The target is a Dabb family protein from Cylindrospermum sp. FACHB-282.

Target sequence: MPQVQHVVLLSFKEEVTTEQITYLFGLLAELQQLIPGITHFSGGPNSSPEGLNQGYTHGFLMTFVSVEARDVYLPHPEHERVKAELNPCIEAVLVFDFDFKS

Starting minibinder: QSERDIVRAFDRLAEVIENGEDYDEAEDELMYAILDFLEQNPEEINSPYIRQVIRILIRFMERRAERQQQ

This is the structural model for those sequences.
């Protein structure tokens, strides 16, 4: 069964502070303990020097054990609870998922 | 409290997926919870959240149909 990489790029509204962003990424990381099927989370600010980030300032990677685990995550109430705090802070978001075998 | 039934159905489905159990009963429970919710809240058919939930249910049902053809 292939796993899923869930790639999310973000930019934040001008008034959002670094401390708020750190807090929000902490909430996302905690989902690993709250929602079954998440095997990895990492994220942070863009560190690429190439200038190809298209305005996105941050990103995270979340790995799911399967397509079904990713599908259940999307509407999961714990994920929705985090989105309620995250979404008002977001200026733009790009989501890109792909399957993989390890 | 029909919205809570959708939440409960997702929690059960997540649990059976993680455990590698048969999904059919949890999928049926999710379908009935969604239908019951929409019967009581017909305007919610336009909600982005409910549309996402429906798309996910459809994906589960498509995979179920594929499993049953083997």
């Amino acid at each position: 069964m292939p796993q899923v990489q869930h790639v999310v790029l973000l930019s934040f509204k001008e008034e959002v502070t670094t401390e708020q962003i750190t807090y929000l990424f902490g909430l996302l990381a905690e989902l690993q303990q709250l929602i079954p099927g998440i095997t990895h989370f990492s994220g942070g600010p863009n560190s690429s020097p190439e200038g190809l980030n298209q305005g996105y300032t941050h990103g995270f990677l979340m790995t799911f054990v399967s397509v079904e685990a990713r599908d259940v995550y999307l509407p999961h109430p714990e994920h929705e609870r985090v989105k309620a705090e995250l979404n008002p802070c977001i200026e733009a978001v790009l989501v890109f998922d792909f399957d993989f075998k390890s | 409290q029909s919205e809570r039934d959708i939440v409960r159905a997702f929690d059960r489905l997540a649990e059976v997926i993680e455990n590698g159990e048969d999904y059919d009963e949890a999928e049926d429970e999710l379908m009935y919870a969604i239908l019951d919710f929409l019967e009581q809240n017909p305007e919610e058919i336009n909600s982005p959240y409910i549309r996402q939930v429906i798309r996910i249910l459809i994906r589960f049902m498509e995979r179920r149909a594929e499993r049953q053809q083997q």

Every structure and binding outcome here comes from computation, and none has been measured.

## Step 1: Position 56

With leucine in place of the binder's Ile56, the target is predicted to be engaged far better than by the starting design. In the binder's fourth helix, isoleucine lies against the target's Asp71 and Pro75. Leucine keeps Asp71 and trades Pro75 for Val72. Meanwhile, the binder's Phe10 gains contact with the target's His76 and Pro77, and its Arg59 is no longer close to the like-charged Arg70 on the target.

Leucine branches farther from the backbone and suits a helix better, which may let the whole interface settle. This design becomes the running best.

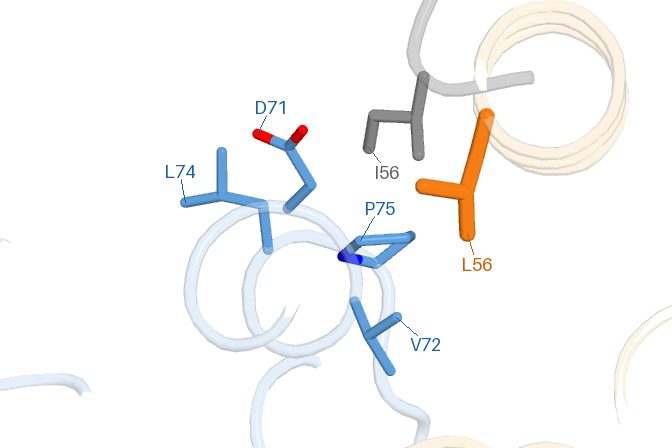
Leucine (orange) in place of Ile56 (gray), with the target's Asp71, Val72, Leu74 and Pro75 in blue. The close-ups each come from a single predicted structure, whose polar contacts are dashed; a bond that most other predictions lack is treated as absent in the text.

## Step 2: Positions 10 and 49

What tyrosine in place of Phe10 and phenylalanine in place of Tyr49 do to predicted binding is weaken it greatly. No reliable complex emerges. In the running best, Phe10 nestles among the target's Val72, Pro75, His76 and Pro77, while Tyr49 hydrogen-bonds to the backbone of Pro75. One mutation adds a hydroxyl to a largely nonpolar site, and the other removes a bonding hydroxyl. Either could be responsible, and neither is kept.

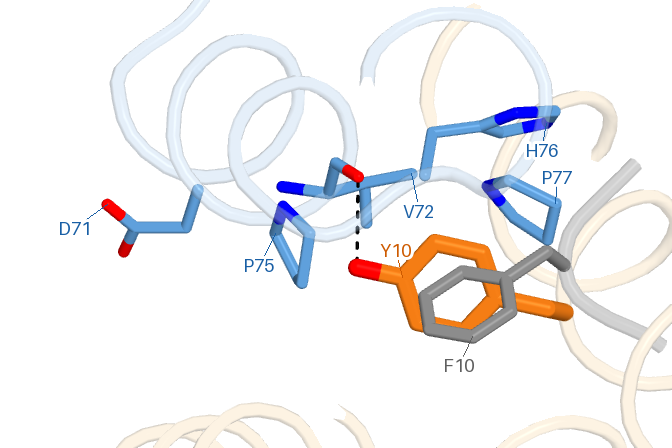
Tyrosine in place of Phe10, with the target's Asp71, Val72, Pro75, His76 and Pro77.

## Step 3: Position 49

Arginine in place of Tyr49 appears, in the prediction, to impair binding severely, leaving the binder without a dependable placement. Besides its hydrogen bond, tyrosine rests against the target's Pro75 and Glu80. Arginine might in principle pair with that glutamate, but a flexible, charged chain is probably a poor substitute for a ring beside proline. Tyr49 stays.

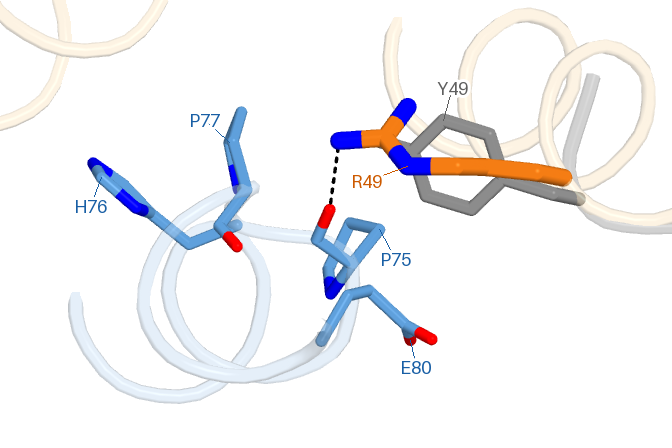
Arginine in place of Tyr49, with the target's Pro75, His76, Pro77 and Glu80.

## Step 4: Positions 10 and 17

Tyrosine in place of Phe10 and valine in place of Ile17: likely a far poorer binder than the running best. The model cannot settle on a complex. Both positions lie in the binder's first helix and touch the target's Val72, with Ile17 also reaching Glu68 and Ala69. A more polar ring and a shorter side chain could each disturb this patch, so the pair is dropped with the cause unresolved.

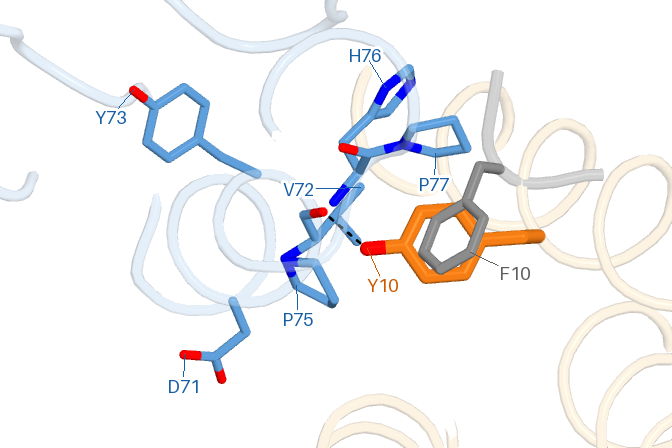
Tyrosine in place of Phe10, with the target's Asp71, Val72, Tyr73, Pro75, His76 and Pro77.

## Step 5: Positions 14 and 56

With methionine in place of Ala14 and isoleucine in place of Leu56, the target is predicted to be engaged far worse than by the running best. No trustworthy arrangement is found. Ala14 sits against the target's Pro36, where methionine may be too long, but restoring Ile56 also undoes the gain from step 1. Both mutations are discarded.

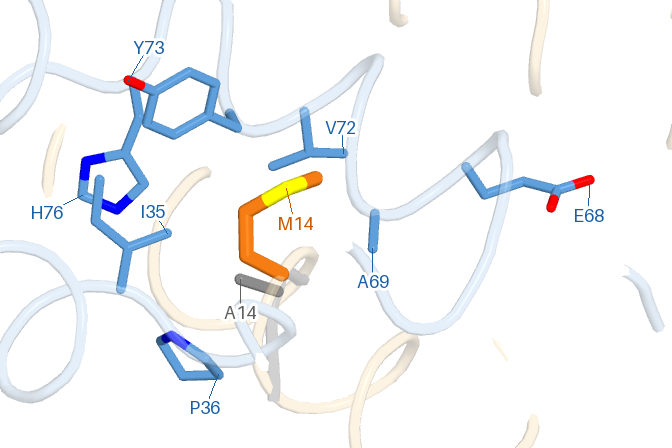
Methionine in place of Ala14, laid onto the earlier design's pose, with the target's Ile35, Pro36, Glu68, Ala69, Val72, Tyr73 and His76.

## Step 6: Position 60

What leucine in place of Phe60 does to predicted binding is leave it about as it is. The phenylalanine ring meets the target's Glu68 and Val72, whereas leucine only grazes Glu68. Those ring contacts seem to add little, perhaps because other binder residues also cover both partners. The running best keeps Phe60.

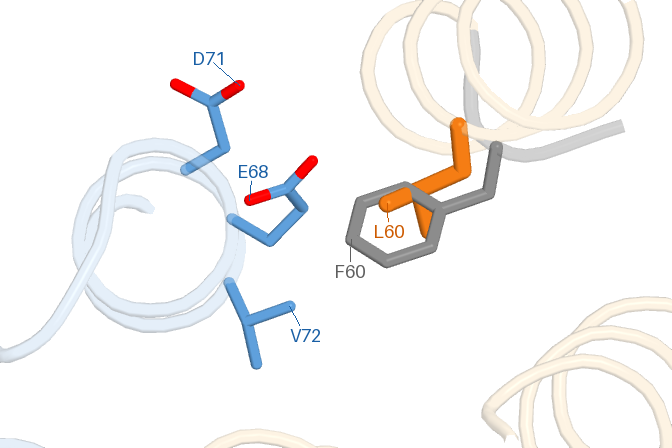
Leucine in place of Phe60, with the target's Glu68, Asp71 and Val72.

## Step 7: Position 10

Leucine in place of Phe10 appears to impair modelled binding. Phenylalanine spans the target's Val72, Pro75, His76 and Pro77, but leucine holds on to Pro75 alone, and the binder's Ile17 slips off Val72 too. Being hydrophobic is apparently not enough here: the site seems to need the breadth of the ring. Phe10 remains.

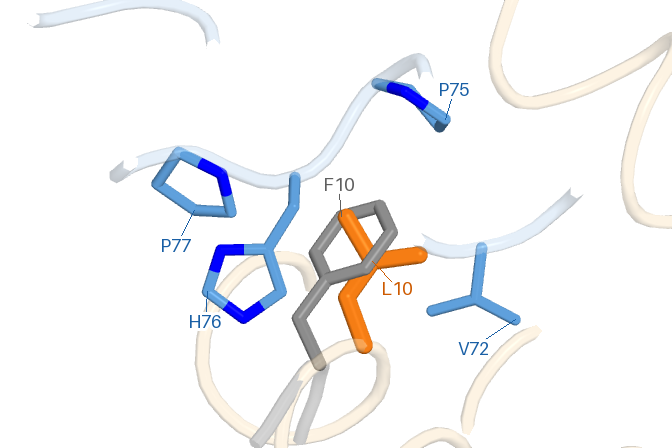
Leucine in place of Phe10, with the target's Val72, Pro75, His76 and Pro77.

## Step 8: Position 15

Tryptophan in place of Glu15: likely a poorer binder than the running best. Old and new side chains both lean on the target's Pro36 from the first helix, so the contacts do not explain the decline. The large ring finds no additional partner, and it is not kept.

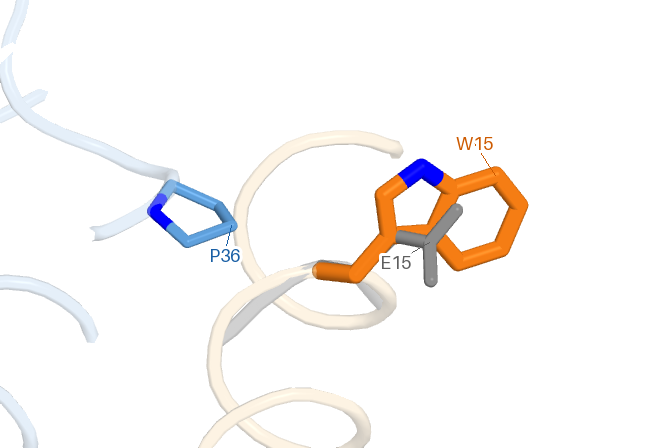
Tryptophan in place of Glu15, with the target's Pro36.

## Step 9: Position 15

With leucine in place of Glu15, the target is predicted to be engaged better than by the running best. The partner is still the target's Pro36, so again the contacts offer no explanation. Plausibly a medium-sized nonpolar group suits the proline better than a charged glutamate, without the awkward bulk of tryptophan. Leu15 joins Leu56 in the running best.

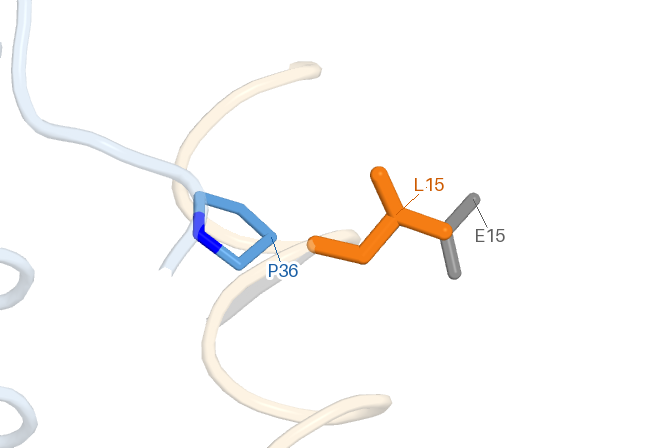
Leucine in place of Glu15, with the target's Pro36.

## Step 10: Position 60

What leucine in place of Phe60 does to predicted binding, now with Leu15 present, is leave it roughly unchanged. The ring's contacts with the target's Glu68 and Val72 disappear, and leucine makes no lasting ones of its own. This agrees with step 6 and shows that an interface residue need not be essential. Phe60 is retained.

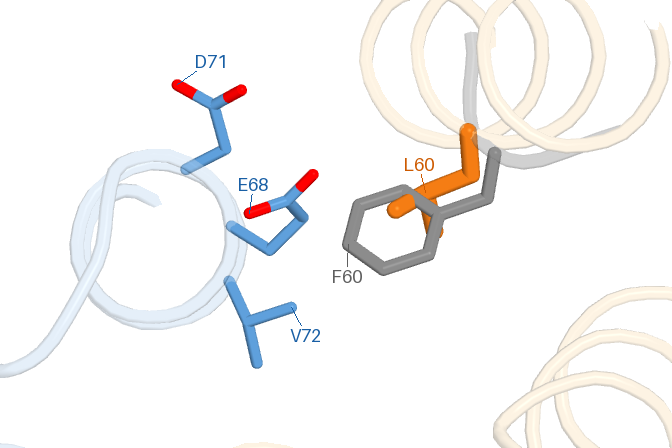
Leucine in place of Phe60, with the target's Glu68, Asp71 and Val72.

## Step 11: Positions 10 and 59

Tyrosine in place of Phe10, together with tyrosine in place of Arg59, appears to impair predicted binding heavily. The binder has no convincing position on the target. Removing Arg59 gives up a salt bridge to the target's Asp71, while Tyr10 again brings a hydroxyl to the site by Val72 and Pro75. Every design with Tyr10 has fared this way, which casts suspicion on it, though it has always had a companion mutation. Neither change is adopted.

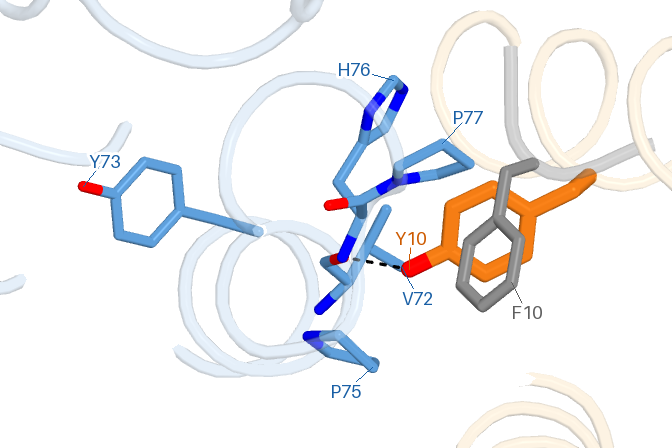
Tyrosine in place of Phe10, with the target's Val72, Tyr73, Pro75, His76 and Pro77.

## Step 12: Position 10

Asparagine in place of Phe10: likely a far poorer binder than the running best. Where leucine still supported a modelled complex, asparagine yields no credible one. Small and polar, it presumably can neither fill the space between the target's Val72 and Pro77 nor match its nonpolar character. Phe10 stays.

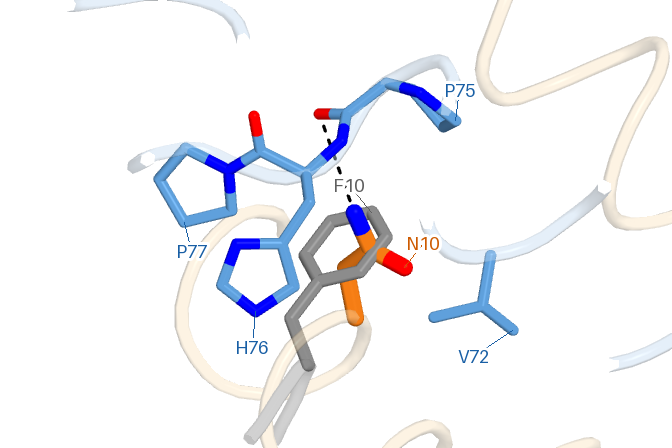
Asparagine in place of Phe10, with the target's Val72, Pro75, His76 and Pro77.

## Step 13: Position 13

With arginine in place of Leu13, the target is predicted to be engaged far worse than by the running best. The docking becomes uncertain. Leu13 is another first-helix residue covering the target's Val72, and arginine probably forces a long, charged group into that hydrophobic cluster. The target's acidic Glu68 apparently offers no rescue, and Leu13 is kept.

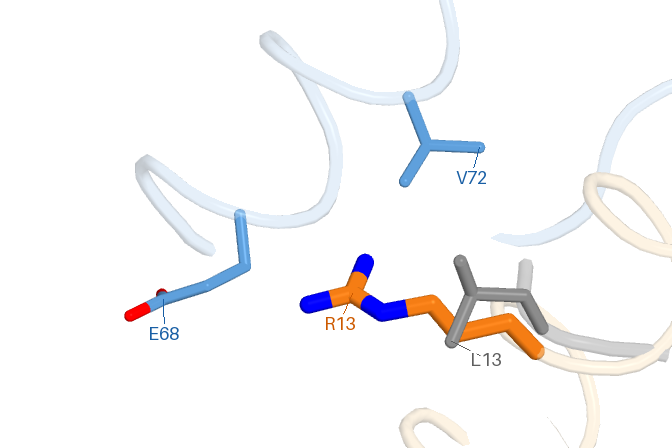
Arginine in place of Leu13, laid onto the earlier design's pose, with the target's Glu68 and Val72.

## Step 14: Position 14

What threonine in place of Ala14 does to predicted binding is weaken it sharply. Threonine still touches the target's Pro36, but its neighbors suffer. The binder's Asp11 loses its hydrogen bond to the target's His76, and Glu18 loses contact with Gly37, including a hydrogen bond to its backbone. A new contact between Leu56 and the target's Pro75 does not compensate.

Even this modest, branched addition may keep the first helix from sitting close. Ala14 remains.

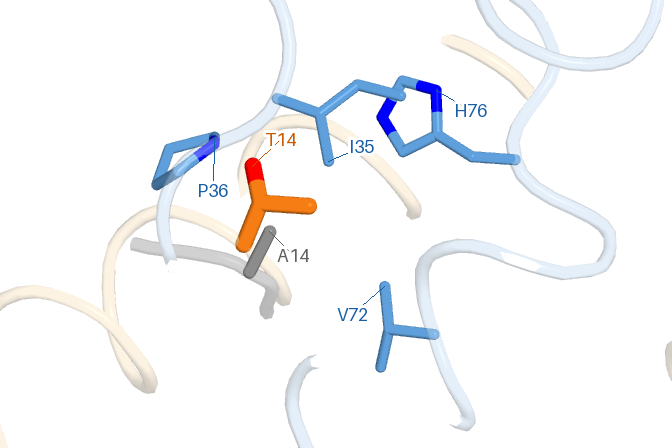
Threonine in place of Ala14, with the target's Ile35, Pro36, Val72 and His76.

## Step 15: Positions 14 and 60

Tyrosine in place of Ala14, combined with lysine in place of Phe60, appears to impair modelled binding badly. No reliable bound arrangement results. Crowding at the target's Pro36 would fit the earlier changes to Ala14. However, lysine also puts a charge near the target's Val72, and tolerance of leucine at position 60 says little about that. Both are set aside.

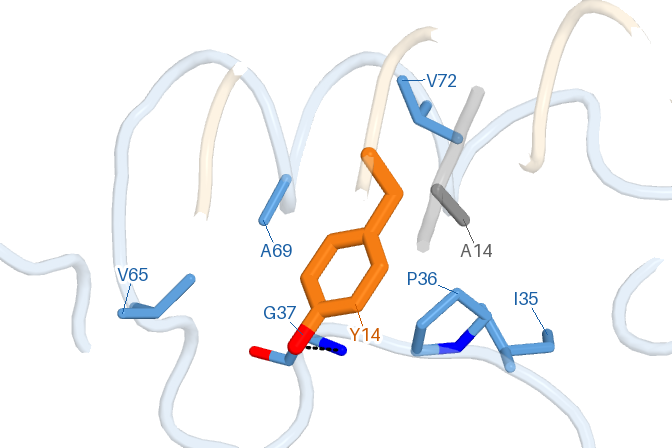
Tyrosine in place of Ala14, with the target's Ile35, Pro36, Gly37, Val65, Ala69 and Val72.

## Step 16: Positions 7 and 11

Glutamate in place of Val7 and tyrosine in place of Asp11: likely a better binder than the running best. Glu7 preserves valine's contact with the target's Pro77 and adds a salt bridge to Arg81. Tyr11 gives up aspartate's hydrogen bond to the target's His76 and lies against Pro36 instead. A charge pair and a ring beside proline are both plausible gains, but their shares cannot be separated. Both are carried forward.

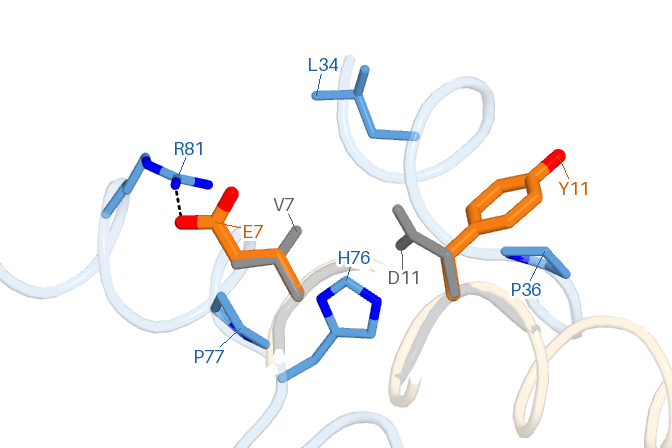
Glutamate in place of Val7 and tyrosine in place of Asp11, with the target's Leu34, Pro36, His76, Pro77 and Arg81.

## Step 17: Position 17

With valine in place of Ile17, the target is predicted to be engaged far worse than by the running best. Valine still meets the target's Glu68 and Ala69 but falls short of Val72. The binder's Tyr11 also leaves Pro36 for His76 and Glu78, hydrogen-bonding to the latter. Isoleucine's extra carbon seems important for completing the cluster around Val72, so this mutation could have contributed in step 4 too. Ile17 stays.

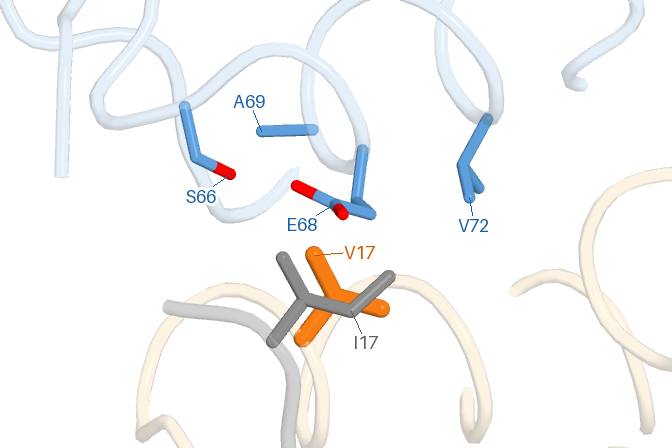
Valine in place of Ile17, with the target's Ser66, Glu68, Ala69 and Val72.

## What this target wants

The best design overall is the one from step 16, carrying Glu7, Tyr11, Leu15 and Leu56. Its interface is modelled with confidence, and it is predicted to bind far better than the starting design.

Final sequence: QSERDIERAFYRLALVIENGEDYDEAEDELMYAILDFLEQNPEEINSPYIRQVIRLLIRFMERRAERQQQ

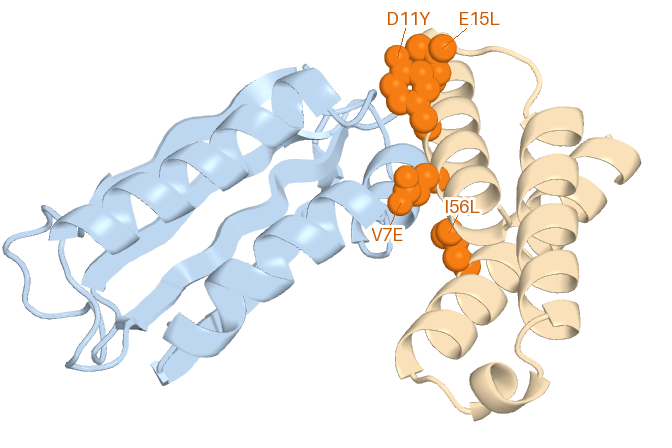
The final complex, with the target in pale blue, the binder in pale orange and the side chains that differ from the start as orange spheres.

The predictions favor a closely fitted hydrophobic cluster around the target's Val72, built from the binder's Phe10, Leu13, Ile17 and Leu56. Shape matters, since leucine and isoleucine are not equivalent at position 56. Position 60 is more forgiving and accepts leucine.

Against the target's Pro36, they favor a small alanine at position 14 and a leucine at 15. Against Pro75, they favor Tyr49, with its ring and hydrogen bond. Charges fit where they have partners: the binder's Glu7, which helped as a pair with Tyr11, meets Arg81, while its Arg59 and Arg63 pair with Asp71, and Arg63 also with Glu68. The value of these salt bridges was never tested in isolation.

The changes to avoid, by these predictions, are smaller or polar side chains at position 10, a shorter one at 17, arginine at 13 or 49, tryptophan at 15, and added bulk at 14.